Side-chain substitutions in a minibinder against a fatty acid kinase subunit A-like domain

The target was the fatty acid kinase subunit A-like C-terminal domain-containing protein from Actinomycetota.

Target sequence: MQAGLAALVAFNPELSAEENETAMAEAAGRVATGAVTTAARDVRLNGRSVNAGQYVGLLDDEPVTGGSEFEPVARTILERLLAEPREVVTLLTGEEEPDLSGLLAELEQANPELEIEVHEGGQPHYPLLVSAE

Starting binder sequence: RPSSAREIIKFLAIYLRILRKQKRKLSSKKKRKKLFKYFKKLAKKSFSKKDYKWIVKILKKFQKEFEKLAKQ

Modelled complex:
């Protein structure tokens, strides 16, 4: 059933519904995702302890890093997403807006041809949501 | 069933990709409205009621932002 989301149709009014579904599934396969959230409980990640209330970084919903400060966690997620060539990175900031100025400067310096879009998402519990394609 | 962050952000990223890469095919307001309605319907079927409300708000935000650029 979650296949329905992965098979989302790339809208093209000149294509049939079936053709749009195929194009959307292909597009969804190219999108990698990241997130920074806060830990609901104490957890261990890769041999390190992350306490409740600290930040957890996720790659495609898989927890991969964490720490007491937002910026190092977010940096790790962004670096991991950009380990492969990307054309566009989209960032949605959460309800409590993080300061992204340092991270954005780093991204632009390291990836001068990358298109970076930042939007105020307002989502609770996720200071940052990221897509890369 | 609860929606994953991965599925939500992929959904939004695809919407943005269509707006960004298919500007000529979406030149008319009518076509852009059709795109919005299509994604709104998919979101209703695919996500929880709480997430659906937030997703629709973001889709509207993206639509407004692209409409501003078209006026320049």
């Amino acid at each position: 059933m979650q296949a329905g989301l992965a098979a989302l149709v790339a809208f093209n009014p000149e294509l049939s519904a079936e053709e749009n579904e195929t194009a959307m599934a292909e597009a969804a396969g190219r999108v990698a995702t990241g997130a920074v959230t806060t830990a609901a409980r104490d957890v261990r990640l890769n041999g390190r302890s992350v306490n409740a209330g600290q930040y957890v970084g996720l790659l495609d919903d898989e927890p991969v890093t964490g720490g007491s400060e937002f910026e190092p966690v977010a940096r790790t997620i962004l670096e991991r997403l950009l380990a492969e060539p990307r054309e566009v990175v989209t960032l949605l900031t959460g309800e409590e807006e993080p300061d992204l100025s340092g991270l954005l400067a780093e991204l632009e310096q390291a990836n001068p041809e990358l298109e970076i879009e930042v939007h105020e998402g307002g989502q609770p519990h996720y200071p940052l949501l990221v897509s890369a394609e | 069933r609860p929606s994953s962050a991965r599925e939500i952000i992929k959904f939004l990223a695809i919407y943005l990709r269509i707006l960004r890469k298919q500007k000529r095919k979406l030149s008319s307001k009518k076509k852009r409205k059709k795109l919005f309605k299509y994604f709104k319907k998919l979101a209703k079927k695919s996500f929880s009621k709480k997430d659906y409300k937030w997703i629709v708000k973001i889709l509207k935000k993206f639509q407004k932002e692209f409409e501003k650029l078209a006026k320049q």

All structures and binding outcomes here were computed, and none was measured.

The first variant changed K to F at position 61 and F to Y at position 62, and the binder was predicted to hold the target less firmly. Both new rings in helix 3 lay against target H119, and position 61 left target E120. Binder W54 also lost its hold on target G121, a plausible cost that could not be assigned to either substitution.

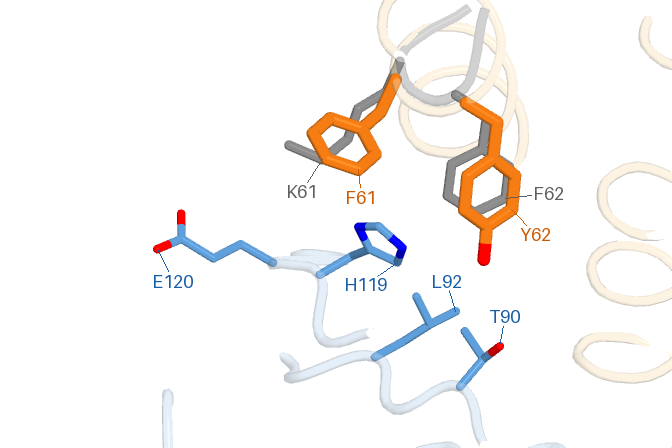
K to F at position 61 and F to Y at position 62 near target H119 and E120, with old side chains gray, new ones orange and target residues blue. In every panel, a dashed line is a polar contact in that particular model; the text follows the consensus of the predictions, so the two can differ.

R to E at position 6 left predicted affinity about level. This helix 1 residue lost its salt bridge to target D60 and brought a like charge beside D60 and D61. It kept its packing and backbone hydrogen bond, which perhaps mattered more than charge.

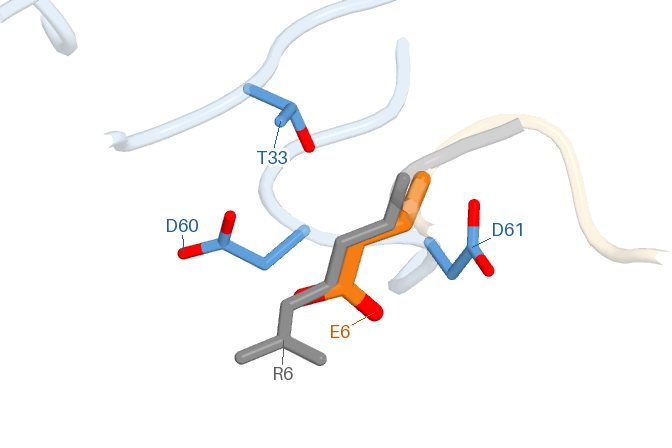
R to E at position 6, beside target D60 and D61.

Against the parent (the best design so far), A to R at position 5 with E to S at position 7 likely lost on predicted binding. Binder R5 still touched target Y126, and position 7 had no lasting contact either way. Binder S4 and R6 lost their hydrogen bonds to target D61, suggesting a loosened start to helix 1.

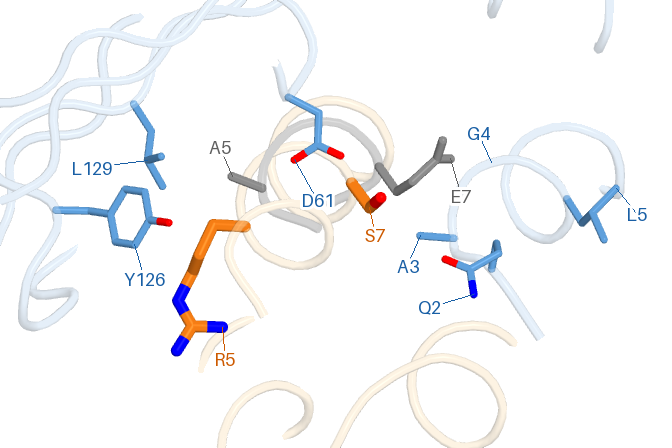
A to R at position 5 and E to S at position 7, with target D61 and Y126.

The computed verdict on R to K at position 6 with K to E at position 61 was roughly neutral for binding. Binder K6 stayed against target D60 and D61 without the salt bridge, while binder E61 only grazed target E120, where lysine had rested. A tie like this can hide opposing effects.

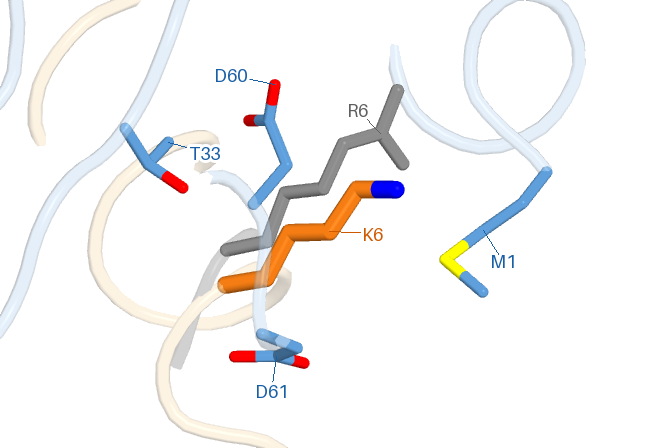
R to K at position 6, near target D60 and D61.

After A to E at position 5 and R to F at position 17, predicted affinity was lower. Binder E5 added contact with target L129, and F17, midway along helix 1, spread across target E26, A27, R30 and E133. However, the hydrogen bonds to target D61 disappeared again, hinting that larger residues at position 5 disturbed them.

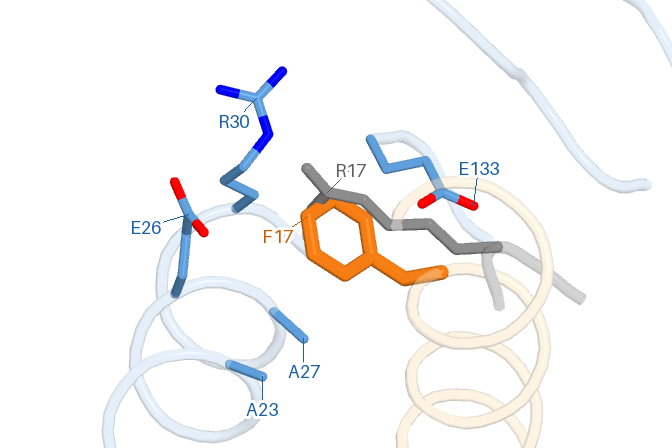
R to F at position 17, among target E26, A27, R30 and E133.

Changing F to M at position 47 was expected to leave recognition of the target much the same. Neither side chain made lasting target contact from this binder loop, which probably explained the tolerance.

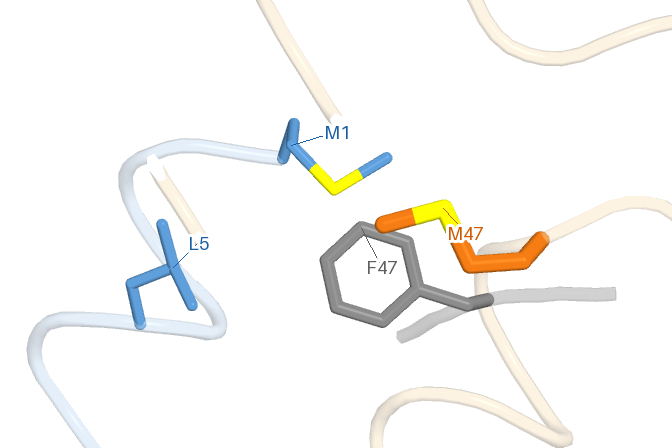
F to M at position 47, with target M1 and L5.

With R to K at position 6 alone, the modelled binder held the target more firmly, and this variant became the parent. Lysine kept the packing against target D60 and D61 and the backbone hydrogen bond to D61, but gave up the salt bridge. Binder R17 paired with target E133, though it had done so in every earlier variant too, so the contacts did not explain the gain. By comparison, the earlier E at position 61 had apparently cancelled this benefit, perhaps because an acid suited target E120 poorly.

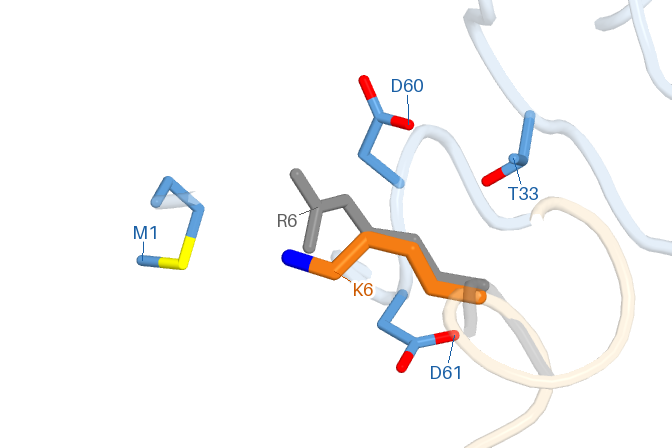
R to K at position 6, with target T33, D60 and D61.

K to W at position 10 with F to S at position 62 sent predicted affinity sharply down. Tryptophan in helix 1 kept contact with target V31 and T33, but the small serine lost phenylalanine's contact with target H119. Binder W54 also lost its hydrogen bond to the target G121 backbone. Weakened helix 3 packing was one plausible cause and the bulk of W10 another.

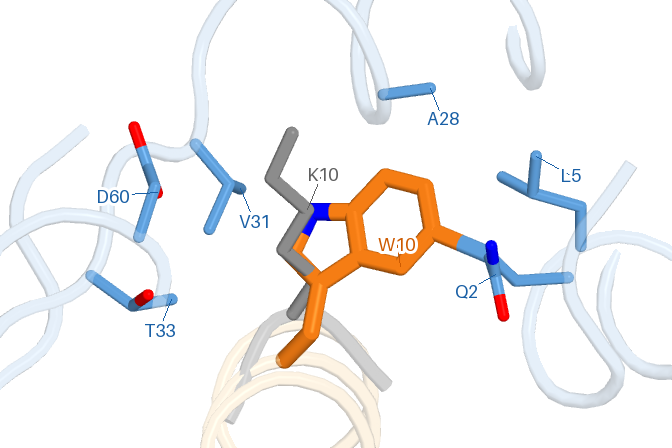
K to W at position 10, near target A28, V31 and T33.

Against the parent, L to I at position 42 likely tied on predicted binding. Leucine in helix 2 had leaned on target L8, whereas isoleucine only brushed A7 and L8, so that contact seemed to contribute little.

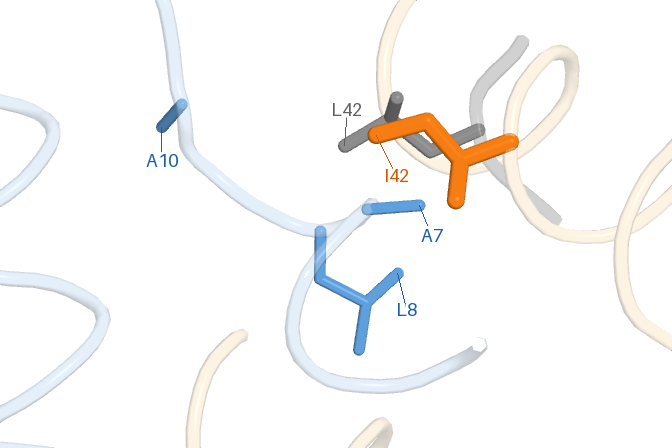
L to I at position 42, beside target A7 and L8.

I to V at position 14 with K to E at position 25 was computed to stabilize binding, and both helix 1 substitutions were carried forward. The smaller valine kept target M24, A27 and A28 but no longer reached L5. Position 25 had no lasting contact before or after. An easier fit at 14 or less crowding of positive charge on this lysine-rich binder may have helped, but the contacts gave no clear reason.

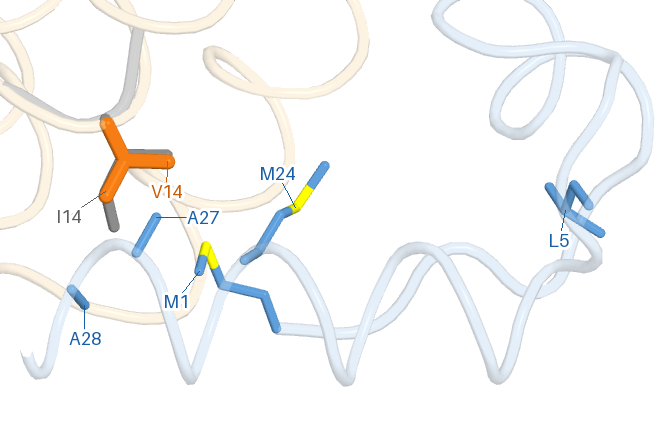
I to V at position 14, facing target M24, A27 and A28.

After K to R at position 6 and K to L at position 10, modelled affinity fell. Arginine regained its salt bridge to target D60 and reached Q2 and T33, but leucine could not replace lysine's hydrogen bonds to the target A28 and V31 backbone. The binder shifted, and its L16 left target T90. Extra contacts at one residue evidently did not ensure a better overall fit.

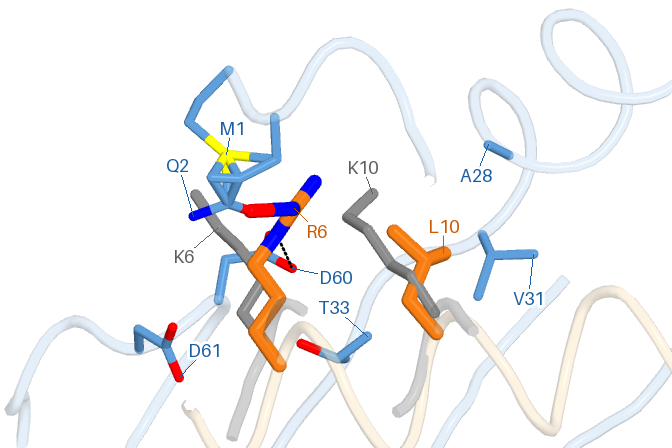
K to R at position 6 and K to L at position 10, with target V31, D60 and D61.

Changing K to E at position 21 and E to H at position 65 was expected to improve recognition, and the pair joined the parent. Neither old residue had steadily touched the target in the preceding parent. Binder E21 now skimmed target A10, and H65 in helix 3 settled against target H119. That packing between rings offered a possible explanation, although neither substitution was tested alone.

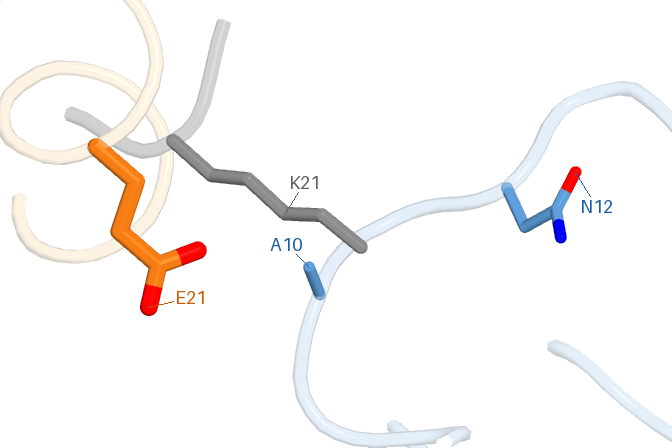
K to E at position 21, near target A10 and N12.

With K to E at position 10 and R to I at position 17, the binder was predicted to hold on about as firmly. Position 10 lost its hydrogen bonds to the target backbone, and position 17 traded a salt bridge with target E133 for simple packing. New salt bridges from binder K6 to target D60 and binder E21 to target R30 may have compensated.

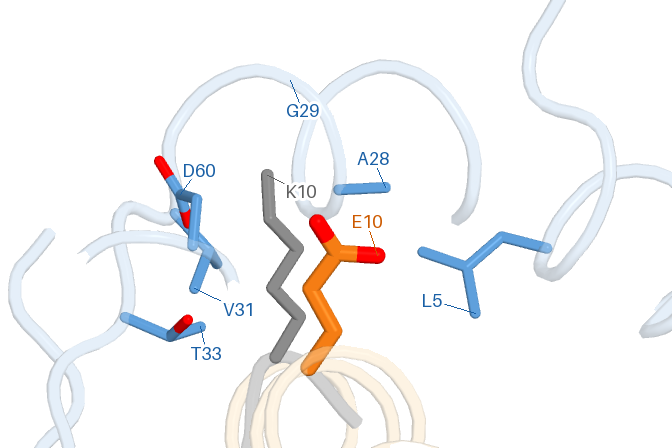
K to E at position 10, with target A28, V31 and T33.

For I to M at position 58, computed affinity stayed essentially flat. Both hydrophobic side chains reached from helix 3 to target G121, so the exact shape seemed unimportant.

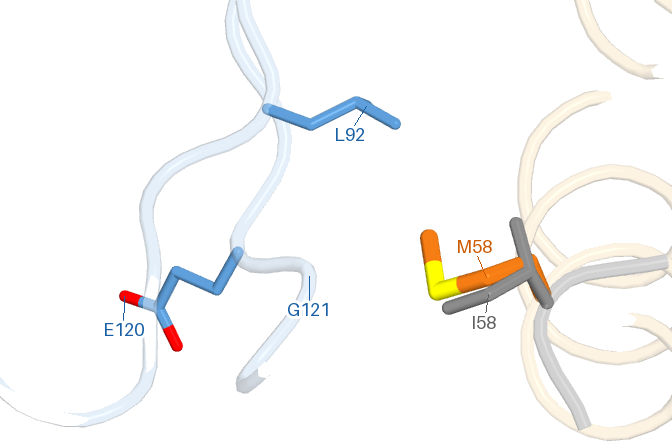
I to M at position 58, beside target G121.

Q to N at position 22 likely matched the parent in predicted binding. The shorter amide in helix 1 made glancing contact with target A6, where glutamine had made nothing lasting. Binder K31 replaced Y38 against target F11, apparently an even trade.

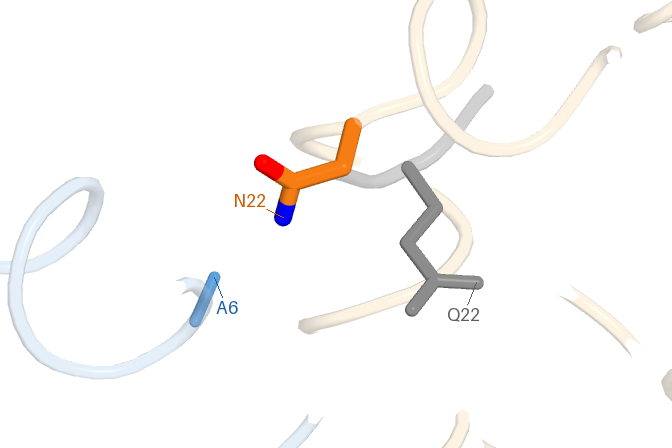
Q to N at position 22, near target A6.

The predicted verdict on K to E at position 10 alone was about neutral. Glutamate stayed against target A28 and V31, but lost the hydrogen bonds to their backbone and sat near the like charge of target D60. Those bonds therefore looked dispensable, and their loss alone was unlikely to explain the earlier result with leucine.

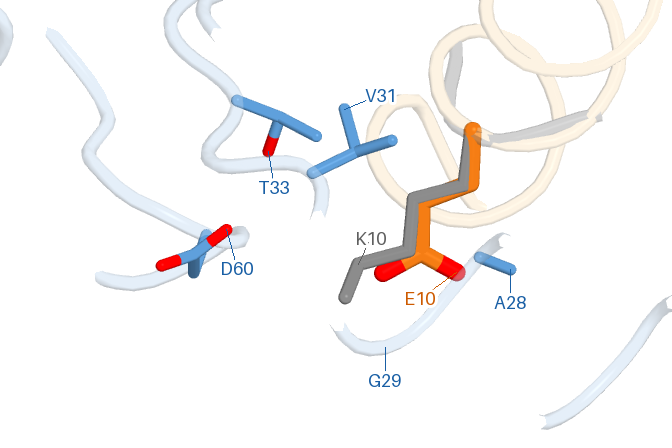
K to E at position 10, near target A28, V31 and D60.

After R to I at position 17 and Q to N at position 22, computed affinity was about the same. Isoleucine again touched target E133 without a salt bridge, and binder N22 met target L8. Binder E21 again paired with target R30, so removing arginine may have exchanged one favorable charge pair for another.

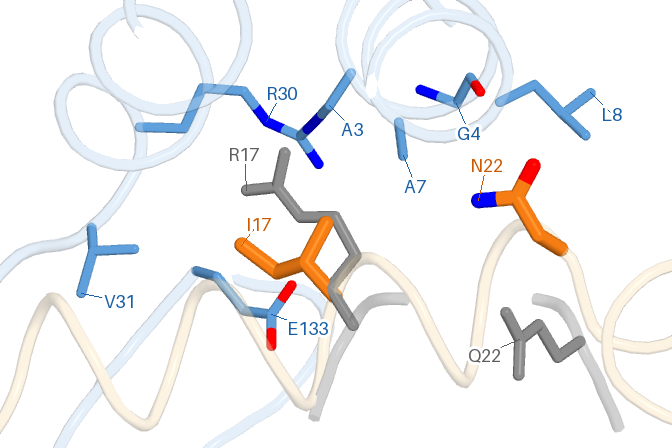
R to I at position 17 and Q to N at position 22, with target L8, R30 and E133.

Recognition was expected to deteriorate with K to E at position 10 and H to E at position 65. Binder E10 again sat near target D60, E65 hydrogen-bonded to target H119 in place of histidine's packing, and binder L16 lost target T90. Since E10 alone had been tolerated, the result pointed to the loss of H65, at least in this combination.

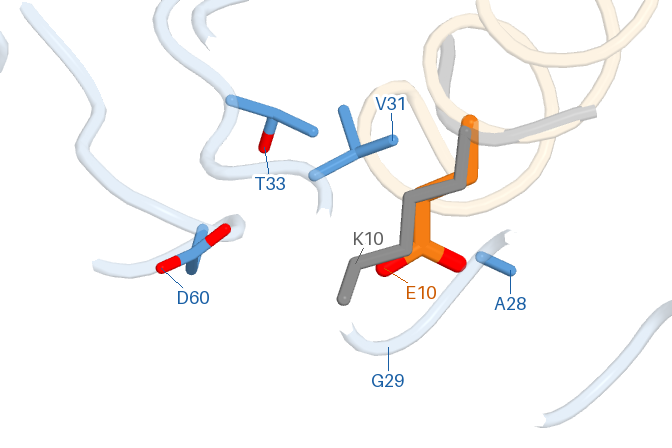
K to E at position 10, beside target A28, V31 and D60.

With L to K at position 16 and H to E at position 65, the modelled binder held the target about as firmly as the parent. In helix 1, position 16 exchanged packing against target T90 for a salt bridge to E117, while binder R20 lost its bonds to both. Binder E65 hydrogen-bonded to target H119, close to the like charge of E117. Either K16 offset the loss of histidine, or H65 mattered only in some settings.

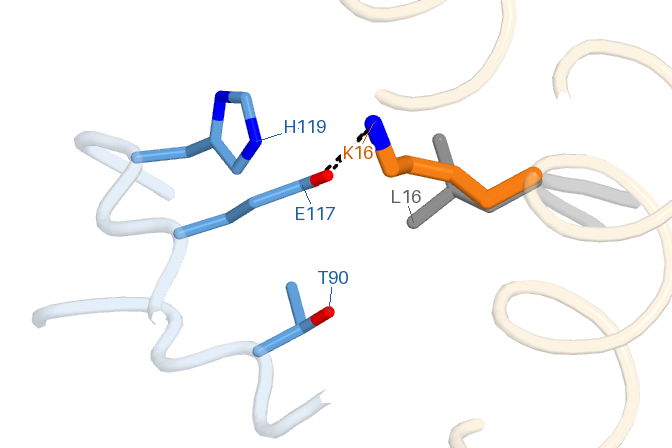
L to K at position 16, near target T90, E117 and H119.

The best design overall carried R to K at position 6, I to V at position 14, K to E at positions 21 and 25, and E to H at position 65. It was predicted to bind far better than the start, with a confidently modelled interface.

Its sequence: RPSSAKEIIKFLAVYLRILREQKRELSSKKKRKKLFKYFKKLAKKSFSKKDYKWIVKILKKFQKHFEKLAKQ

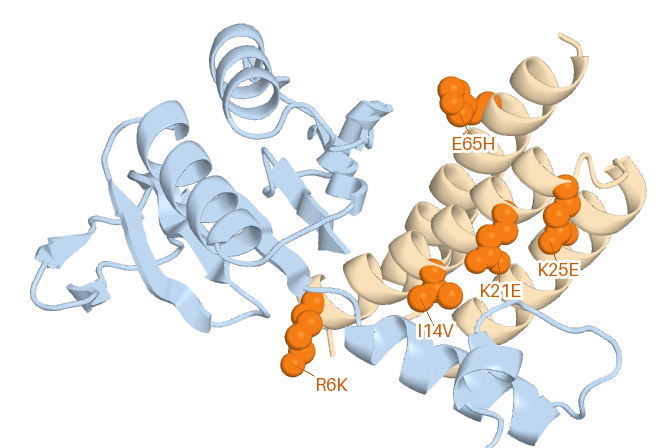
The whole final complex, with the target pale blue, the binder pale orange and side chains that differ from the start as orange spheres.

Taken together, the predictions favored an interface carried mainly by helices 1 and 3. Helix 1 did best with a small A5 against target Y126, lysine at 6 beside target D60 and D61, and intact hydrogen bonds from S4 and the position 6 backbone to target D61. Further along, it placed hydrophobic I9 on target T33, L129 and S131, compact V14 on target M24, A27 and A28, and positive R20 by target E117 and E133. Glutamates at binder positions 21 and 25 accompanied gains, though neither was isolated. Helix 2 added hydrophobic cover over target F11 and M24.

In helix 3, the predictions favored W54 bonded to the target G121 backbone, lysine at 61 beside target E120, and the rings of F62 and H65 against target H119. Binder positions 22, 42, 47 and 58 tolerated conservative substitutions, 10 accepted glutamate, and 17 accepted isoleucine. The changes to avoid, all inferred from paired substitutions, were larger residues at 5, leucine or tryptophan at 10, replacement of K61 or F62, and glutamate at both 10 and 65.